# Recognition of a secretion protein E domain by a strand-inserting minibinder

The surface covered by the binder was built around two strands of the target, with nonpolar side chains along them and helices and charged loops on either side. The target was a bacterial type II secretion system protein E domain-containing protein from Enterobacteriaceae. All structures and outcomes here were predicted by a model and have not been tested by experiment.

Target sequence: MKIRWNTFWGENDLLPPHQAEIGRDVESFAAGLRSAVRRNPDIIGIGEIRDYETADAAVRAGNTGHFCIGTMHTKSPGETFARLLGLFPPEIRDSMAAATLSPVQFILVQVPVRTNDGGRQAVREYIVITDELRDTLSRQSHATWGHYIDEIIRKEKRRIRDQVLTMYQTGSIEASEAALFIPAGEFPK

Starting binder, 66 residues: MIIIIFFLPKKKDKKKILAFLDVLEEELSDDPEIQKKIREAKEEIKNGNEDLNEEFPVEMERIFRR

Co-folded model of the target and the binder:
């Protein structure tokens, strides 16, 4: 009997409702992802990775040669590993760190912002786990991976706040929206 | 805030990379500039060689870095 990994991806795996306005826009991202995954039968959609079972399934799928996509609630690409590993018991966390690092190739964070034309636009952070980055991370404690990854993004000026600042400077968003992402001391002038 | 984590096998082929780009194209449909870059990357992949492990990070940087 063949196990169909796509059964982990359900339409009811939406984000919690307590994040009402962000949640509606994030639900739109999740719905789009579900739709795209459904149209691509070679992809295993895990849905939200929220417990040991879903985290273990995603890591195992990747290590056995499957293309797998999962979602999480975190604030940055760097926080992803710590949050994912936190779903495993502490006593196996070191071995799961190595097992997780191997198949993770790309992490994308999306946050909607309100634009002055009355619409919404996603701002994004990403990291590609290249073989060079994977090798570097493997030589240090997994406790440091989040900071290391987010420092790459910061040094390359690819943080969400960097994108938001540009959008504000070009008139695409209001100061009140930009202030949700940019500390007051970092506003120009 | 949603993080999308892509678990891909170490050995990537055209089929897997094109499936990955199909998902990104739909998920990122709100950004016409990224959409254009994804379509260009798909055409390069379709016309390129079979082993794309070295090209995956290059194509991702091309799509997302402005």
């Amino acid at each position: 009997m063949k196990i169909r990994w796509n059964t982990f991806w359900g339409e009811n795996d939406l984000l919690p409702p307590h994040q009402a306005e962000i949640g509606r826009d994030v639900e739109s991202f999740a719905a789009g992802l579900r739709s795209a995954v459904r149209r691509n039968p070679d992809i295993i959609g895990i849905g939200e990775i929220r417990d040991y079972e879903t985290a273990d399934a995603a890591v195992r799928a990747g290590n056995t040669g499957h293309f797998c996509i999962g979602t999480m609630h975190t604030k940055s690409p760097g926080e992803t590993f710590a949050r994912l590993l936190g779903l495993f018991p502490p006593e196996i966390r070191d071995s799961m760190a190595a097992a997780t690092l191997s198949p993770v190739q790309f992490i994308l964070v999306q946050v909607p912002v309100r634009t002055n034309d009355g619409g919404r636009q996603a701002v994004r952070e990403y990291i590609v786990i290249t073989d060079e980055l994977r090798d570097t991370l493997s030589r240090q404690s997994h406790a440091t991976w989040g900071h290391y990854i987010d420092e790459i993004i910061r040094k390359e000026k690819r943080r969400i706040r960097d994108q938001v600042l540009t959008m504000y400077q070009t008139g695409s968003i209001e100061a009140s929206e930009a202030a949700l992402f940019i500390p007051a001391g970092e506003f120009p002038k | 805030m949603i993080i999308i984590i892509f678990f891909l096998p170490k050995k990537k082929d055209k089929k897997k990379i094109l499936a990955f780009l199909d998902v990104l194209e739909e998920e990122l449909s709100d950004d016409p500039e990224i959409q254009k870059k994804i379509r260009e990357a798909k055409e390069e992949i379709k016309n390129g060689n079979e082993d794309l492990n070295e090209e995956f990070p290059v194509e991702m940087e091309r799509i997302f870095r402005r």

The binder's N-terminal strand lay between the target strands Cys68–Met72 and Gln105–Pro112, hydrogen bonding to both. Its first helix lay against target Ala36, Ile43 and Phe67, and its third against Phe106, Tyr126 and Val128. Each mutant was built on, and compared with, the working design, the best one up to that point.

## The third helix and the inserted strand

F56V was a much poorer predicted binder. Binder Phe56 had rested against target Gln105, which the shorter valine hardly reached. That small loss does not fully explain the result, and the ring may also have supported the binder's own fold.

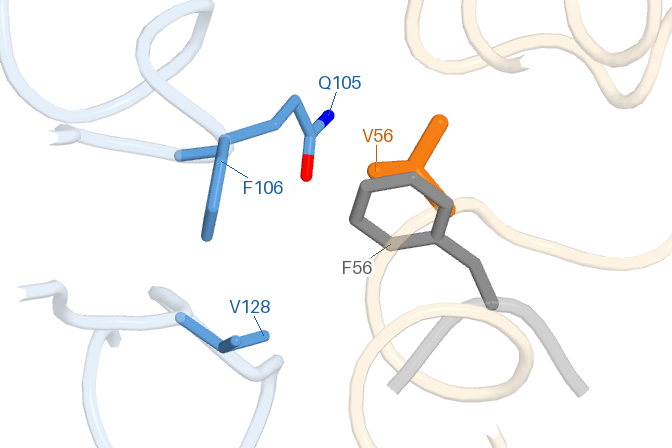
F56V beside target Gln105, Phe106 and Val128, with the old side chain gray, the new one orange and target residues blue. Throughout, dashed lines are the polar contacts of just the one model drawn; the description keeps to bonds found in a majority of the models.

With P9A, computed binding went up, and the mutant became the working design. Binder Pro9 had lain against target Gly65, whereas alanine touched Phe67 and hydrogen bonded through its backbone to Pro103 and Gln105. Proline lacks an amide hydrogen, so replacing it plausibly extended the strand pairing. The register also slipped by one residue: binder Leu8 took over from Phe7 as the partner of target Cys68.

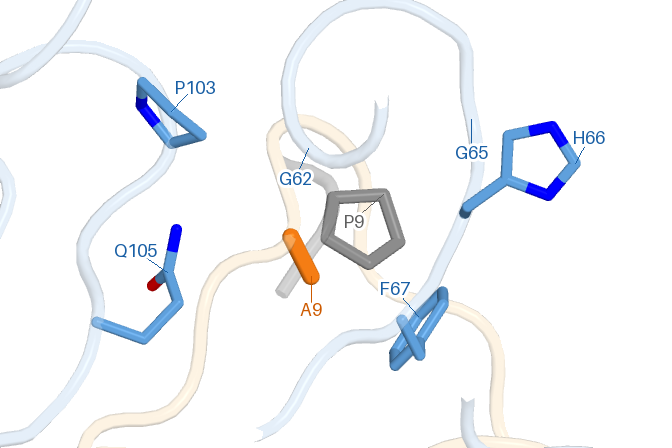
P9A near target Gly65, Phe67, Pro103 and Gln105.

I5L left computed binding about level and was not kept. Binder Ile5 had touched target Leu33 and paired with Leu108. Leucine instead paired with Gly70 and touched Thr80 and Ile107, apparently trading one nonpolar setting for a comparable one.

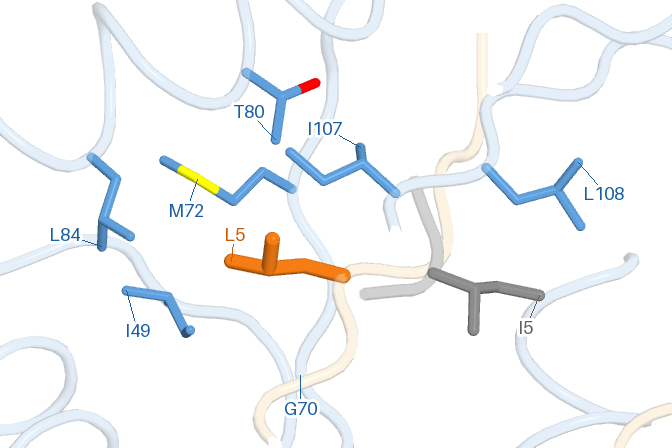
I5L among target Gly70, Thr80, Ile107 and Leu108.

F7K/K16F/E26R/F56N underperformed badly in silico, and the model found no reliable placement for it. Binder Phe7 and Lys16 had both contacted target Phe67, while binder Glu26 had formed a salt bridge with target Arg39. A charge within the strand and an arginine facing an arginine were both plausible liabilities, but their effects could not be separated.

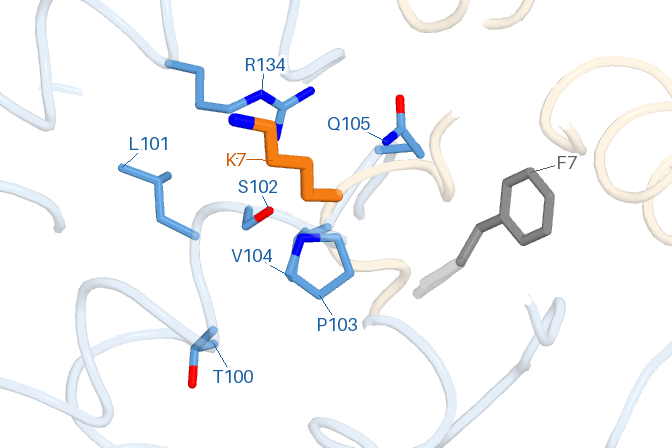
F7K near target Pro103, Val104 and Gln105, with the mutant laid onto the earlier pose.

The modelled interface deteriorated sharply with M1K/I3V/I4L/F7K. The strand slid, so that binder position 4 paired with target Gly70 instead of Met72, and position 7 with Pro103 instead of Gln105 and Phe106. Binder Val23 also lost target Ala36, Val37 and Asn40. Strand pairing alone evidently did not compensate for a displaced helix.

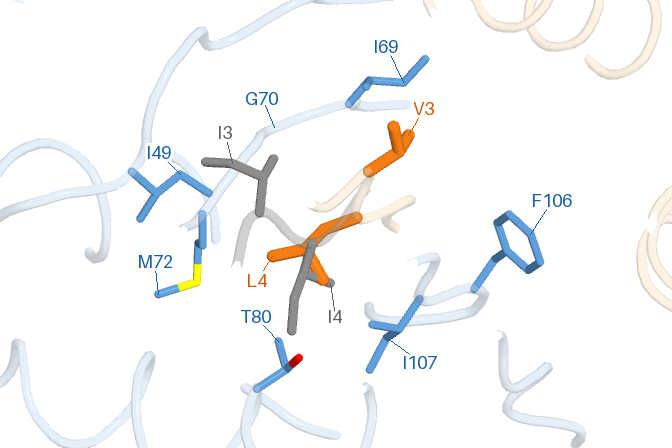
I4L and I3V near target Gly70, Met72, Thr80 and Ile107, with the old binder laid onto the new pose.

F7Y/D13L/D22G/L28M was computed to be unfavorable. Binder Tyr7 lost the backbone bonds that Phe7 had made to target Gln105 and Phe106, and only grazed Phe67. Binder Met28 gained contact with target Gln110, while Leu13 and Gly22 offered little. The loosened strand was a likely cause, although glycine may also have weakened the helix.

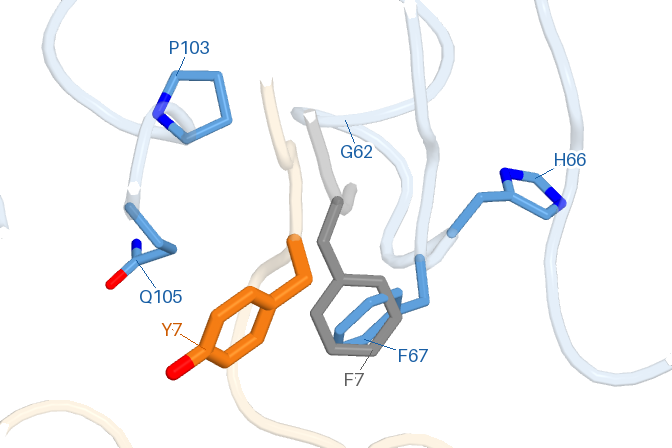
F7Y near target Gly62, Phe67, Pro103 and Gln105, with the old binder laid onto the new pose.

## The strand and the chain termini

M1S made no appreciable difference in silico and was set aside. Binder Met1 had only brushed the target, and serine added hydrogen bonds to target His73 and Thr74. At an exposed chain end, such bonds probably gained little over bonds to water.

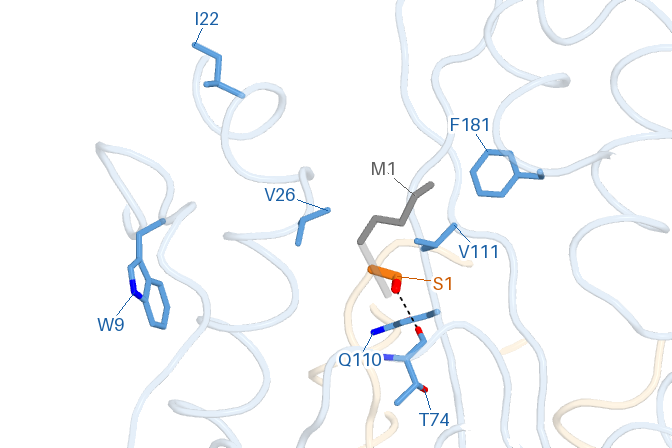
M1S near target Val26, Thr74, Gln110 and Val111.

Computed binding fell steeply with F7Y/L8Q/A9D/K16R. Binder Leu8 had occupied a nonpolar pocket formed by target Ala58, Pro103 and Val104, but glutamine moved out toward Asn63 and Ser102. The register shifted, Asp9 made no lasting contact, and binder Arg16 kept its predecessor's contact with target Phe67. The polar replacements plausibly made the original register less attractive.

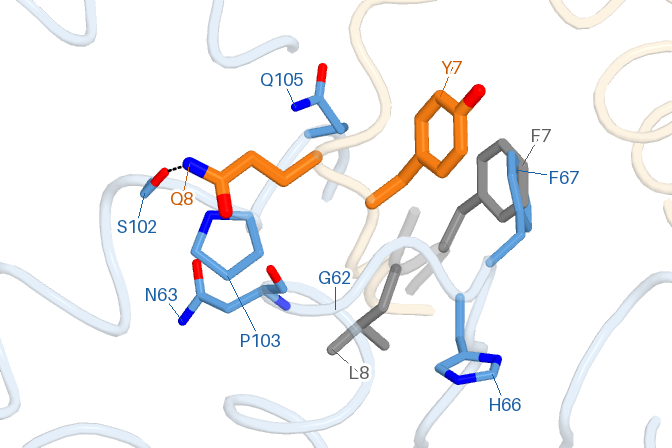
F7Y and L8Q near target Asn63, Phe67, Ser102 and Pro103, with the old binder laid onto the new pose.

R65K gave a poorer predicted binder despite conserving the charge. Binder Arg65 had formed a salt bridge with target Glu156, even with the like-charged Arg158 nearby. Lysine lost that bridge and only skimmed target Tyr126, suggesting that the reach and shape of the guanidinium group mattered.

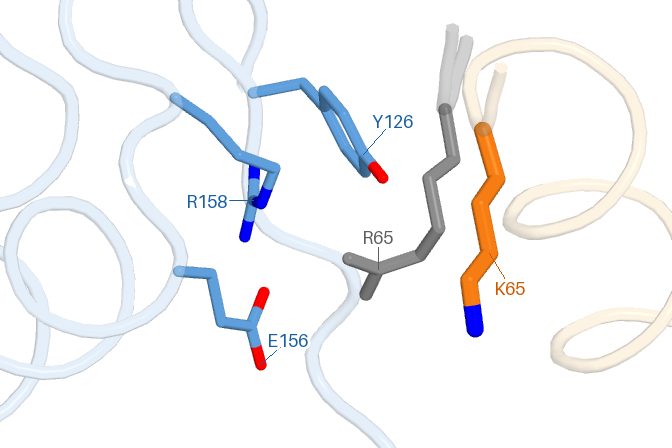
R65K beside target Tyr126, Glu156 and Arg158.

## The strand and the loop after the first helix

I4L/I5Y/K11F/L28H was computed to be strongly unfavorable. Binder Leu4 and Tyr5 kept their backbone bonds to target Met72 and Leu108. Binder Phe11 gained target Phe67 and Gln105, and His28 hydrogen bonded to Gln110 and Arg124. These contacts did not explain the decline, though tyrosine may have been too bulky for its place.

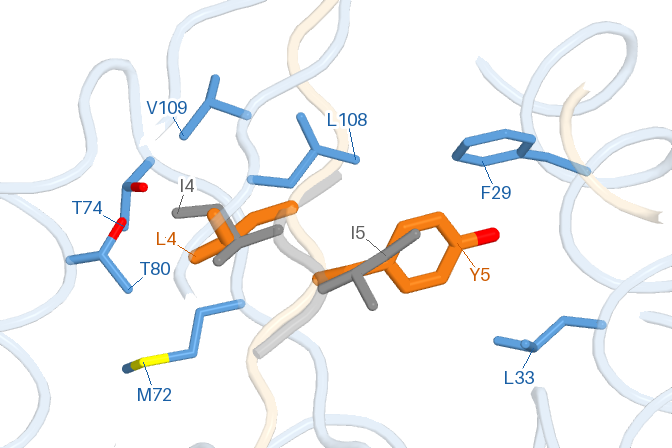
I5Y and I4L near target Leu33, Met72, Thr80 and Leu108.

With L28G, the modelled interface deteriorated. Binder Leu28 had made only glancing contact with target Gln110 and Arg124, and glycine added a backbone bond to Gln110. However, binder Glu27 lost its hydrogen bond to target Leu33, and binder Asp31 its salt bridge to target Arg124. A more flexible loop may have held these neighbors less well.

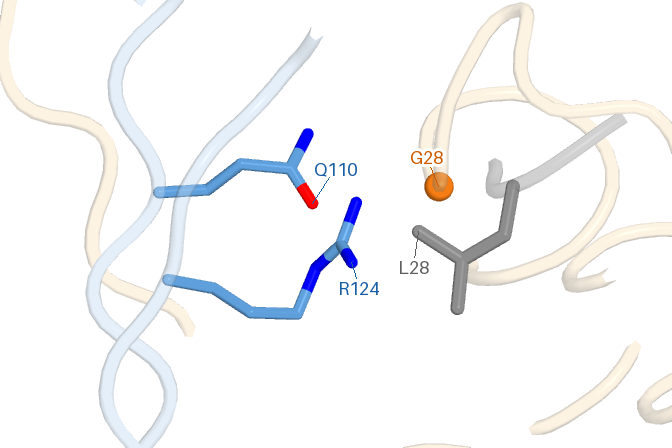
L28G beside target Gln110 and Arg124.

## The strand and its flanking helices

F6I/F7V/A19S/P57R outperformed the working design in silico and replaced it. Binder Ile6 still paired with target Gly70, and now touched Thr80 and Val104. Val7 kept the bonds to target Gln105 and Phe106 and lay against both Phe67 and Phe106. Binder Ser19 and Arg57 retained their predecessors' contacts. Beta-branched side chains favor strands, which may have helped, although no mutation was tested alone.

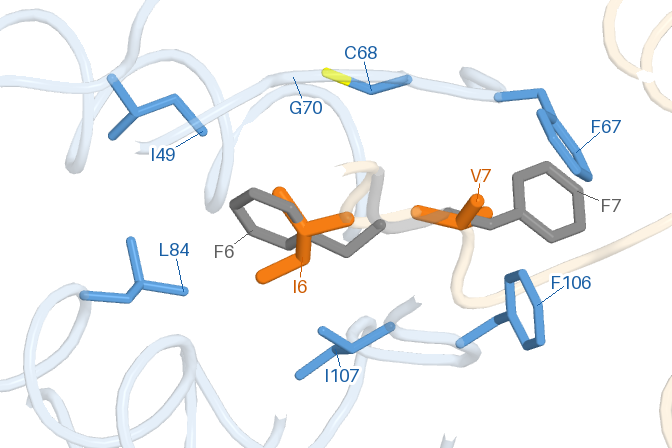
F6I and F7V among target Phe67, Gly70, Phe106 and Ile107.

K12Y/K16R/F56D/R66K was a far poorer predicted binder, with no dependable docked arrangement. Binder Lys12 had contacted target Phe67 and Gln105, Lys16 had reached Asp42, Gly65 and Phe67, and Arg66 had bonded to the backbone of Lys157. Binder Phe56 had rested on target Phe106, so a charged aspartate in that nonpolar spot was a plausible culprit.

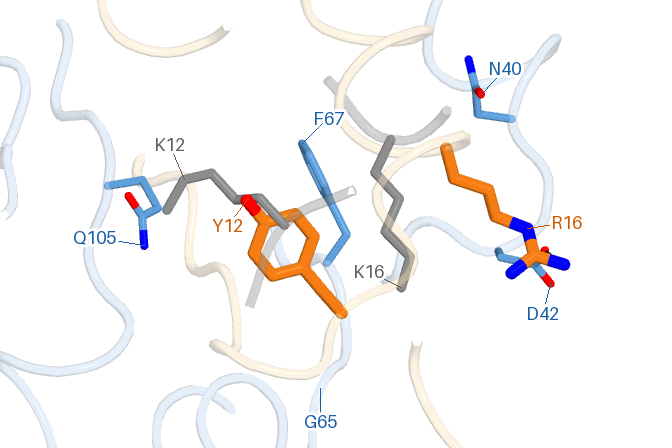
K16R and K12Y near target Asp42, Gly65, Phe67 and Gln105.

For I4R/D22Y/V23P/E26L, computed binding dropped heavily and the placement became uncertain. Binder Ile4 had lain against target Met72 and Val109, and binder Val23 against target Ile69, while positions 22 and 26 had no stable partners. Burying arginine would be costly, and proline could have broken the first helix.

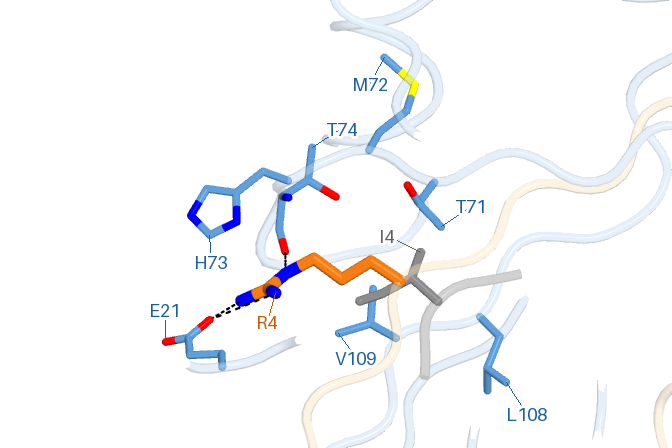
I4R near target Thr71, Met72, Thr74 and Val109.

L8I/K16Y/F20N/E26G also underperformed by a wide margin in silico, and could not be placed with confidence. Binder Leu8 had filled the pocket at target Ala58, Val59, Pro103 and Val104, and binder Phe20 had covered target Phe67, Ile69 and Phe106. Asparagine could hardly replace that ring, though the other mutations may have shared the blame.

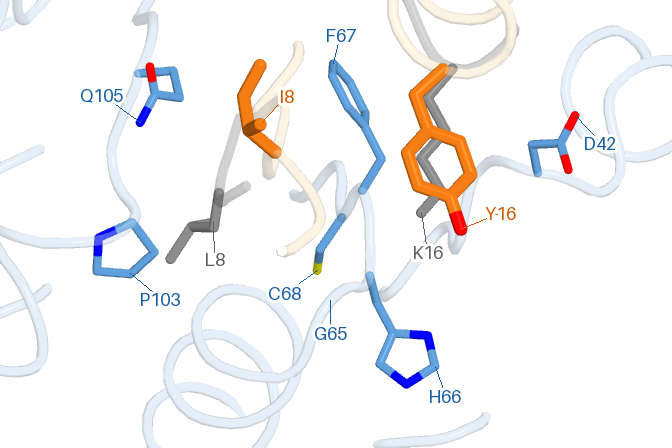
L8I and K16Y near target Asp42, Phe67, Cys68 and Pro103, with the mutant laid onto the earlier pose.

The modelled interface improved with I4T/L8F/K16Q/E27I, which became the working design. Binder Phe8 kept the pocket contacts of leucine and also reached target Ile49 and Leu84. Thr4 retained target Met72 and Val109 while hydrogen bonding to Thr74. Binder Ile27 met target Phe29 and Leu33, where glutamate had lacked a steady partner, and Gln16 kept the bond to target Gly65. Fuller nonpolar packing and a well-placed hydroxyl probably helped, in unknown proportions.

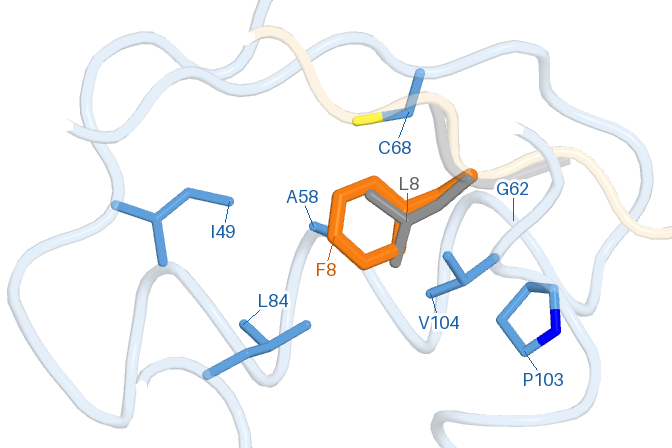
L8F among target Ile49, Ala58, Leu84, Pro103 and Val104.

## The periphery and the patch around target Phe67

M1P/I2A/I34L/G48A was computed to be roughly neutral and was not carried forward. Binder Pro1 gained target Val26, while Ala2 lost the contacts of isoleucine with Lys75 and Val111 but kept the backbone bond to His73. Binder positions 34 and 48 remained largely out of contact. The small gain and loss may have cancelled.

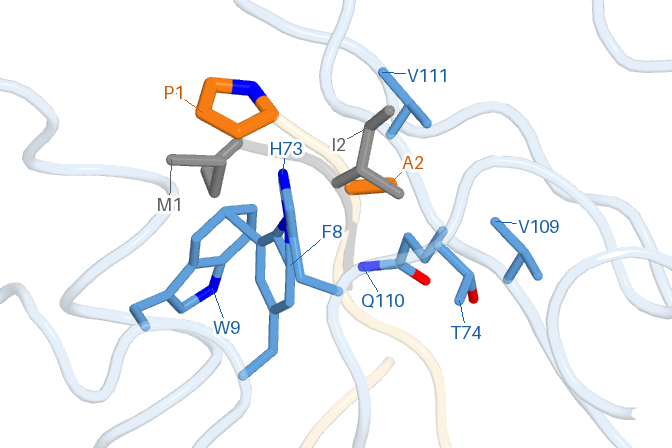
I2A and M1P near target His73, Thr74, Gln110 and Val111.

A9M/S19V/F20Y/E61R sent computed binding far down. Binder Val19 lost the hydrogen bond of serine to target Asp42, Tyr20 lost Ile69, and Arg61 lost the bond of glutamate to Tyr126. Binder Met9 gained target Gln105, but binder Lys12 left Gln105 and Phe67 and approached the like-charged Arg134. Several losses probably added up.

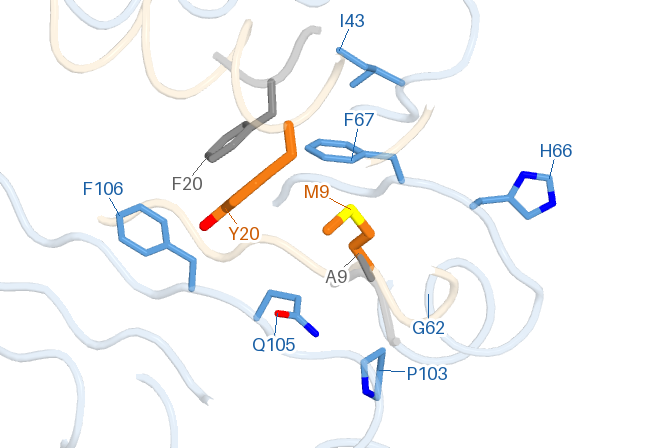
A9M and F20Y near target Ile43, Phe67, Gln105 and Phe106.

## What the target surface favors

The best design combined P9A, F6I/F7V/A19S/P57R and I4T/L8F/K16Q/E27I. It was a far better predicted binder than the start, with a confidently modelled interface.

Final sequence: MIITIIVFAKKKDKKQILSFLDVLEEILSDDPEIQKKIREAKEEIKNGNEDLNEEFRVEMERIFRR

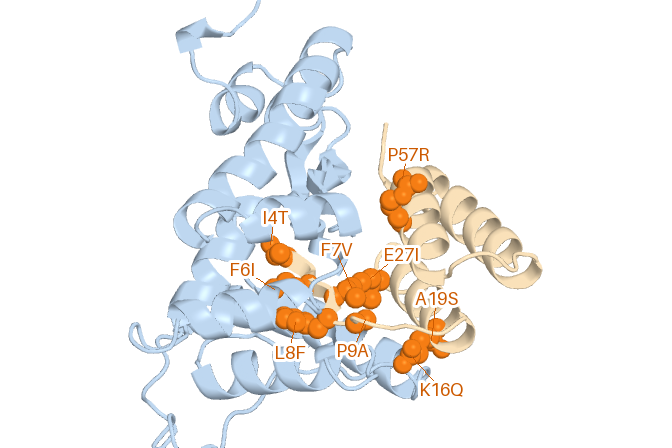
The final complex, with the target pale blue, the binder pale orange and side chains that differ from the start as orange spheres.

The predictions favored a strand paired with the target on both edges, through binder positions 3 to 9. Its preferred form had threonine at 4 beside target Thr74, beta-branched nonpolar residues at 5 to 7, phenylalanine at 8 in the pocket reaching target Ile49 and Leu84, and alanine rather than proline at 9. Several of these arrived together, so their individual worth remained uncertain.

Around the strand, the model favored nonpolar cover: binder Phe20 and Phe56 against target Phe67 and Phe106, Val23 and Ile27 against the target helix spanning Phe29 to Val37, and Met60 and Phe64 against Phe106. Polar contacts lined the rim, pairing binder Ser19 with target Asp42, Glu26 with Arg39, Asp31 with Arg124, Glu61 with Tyr126 and Arg65 with Glu156. Binder positions 1 and 2 appeared tolerant.

The predictions argued against valine at binder position 56, glycine at 28 and lysine at 65, each tested alone. Less directly, they disfavored charges or tyrosines within the strand, proline in the first helix, and polar replacements for the phenylalanines at 20 and 56.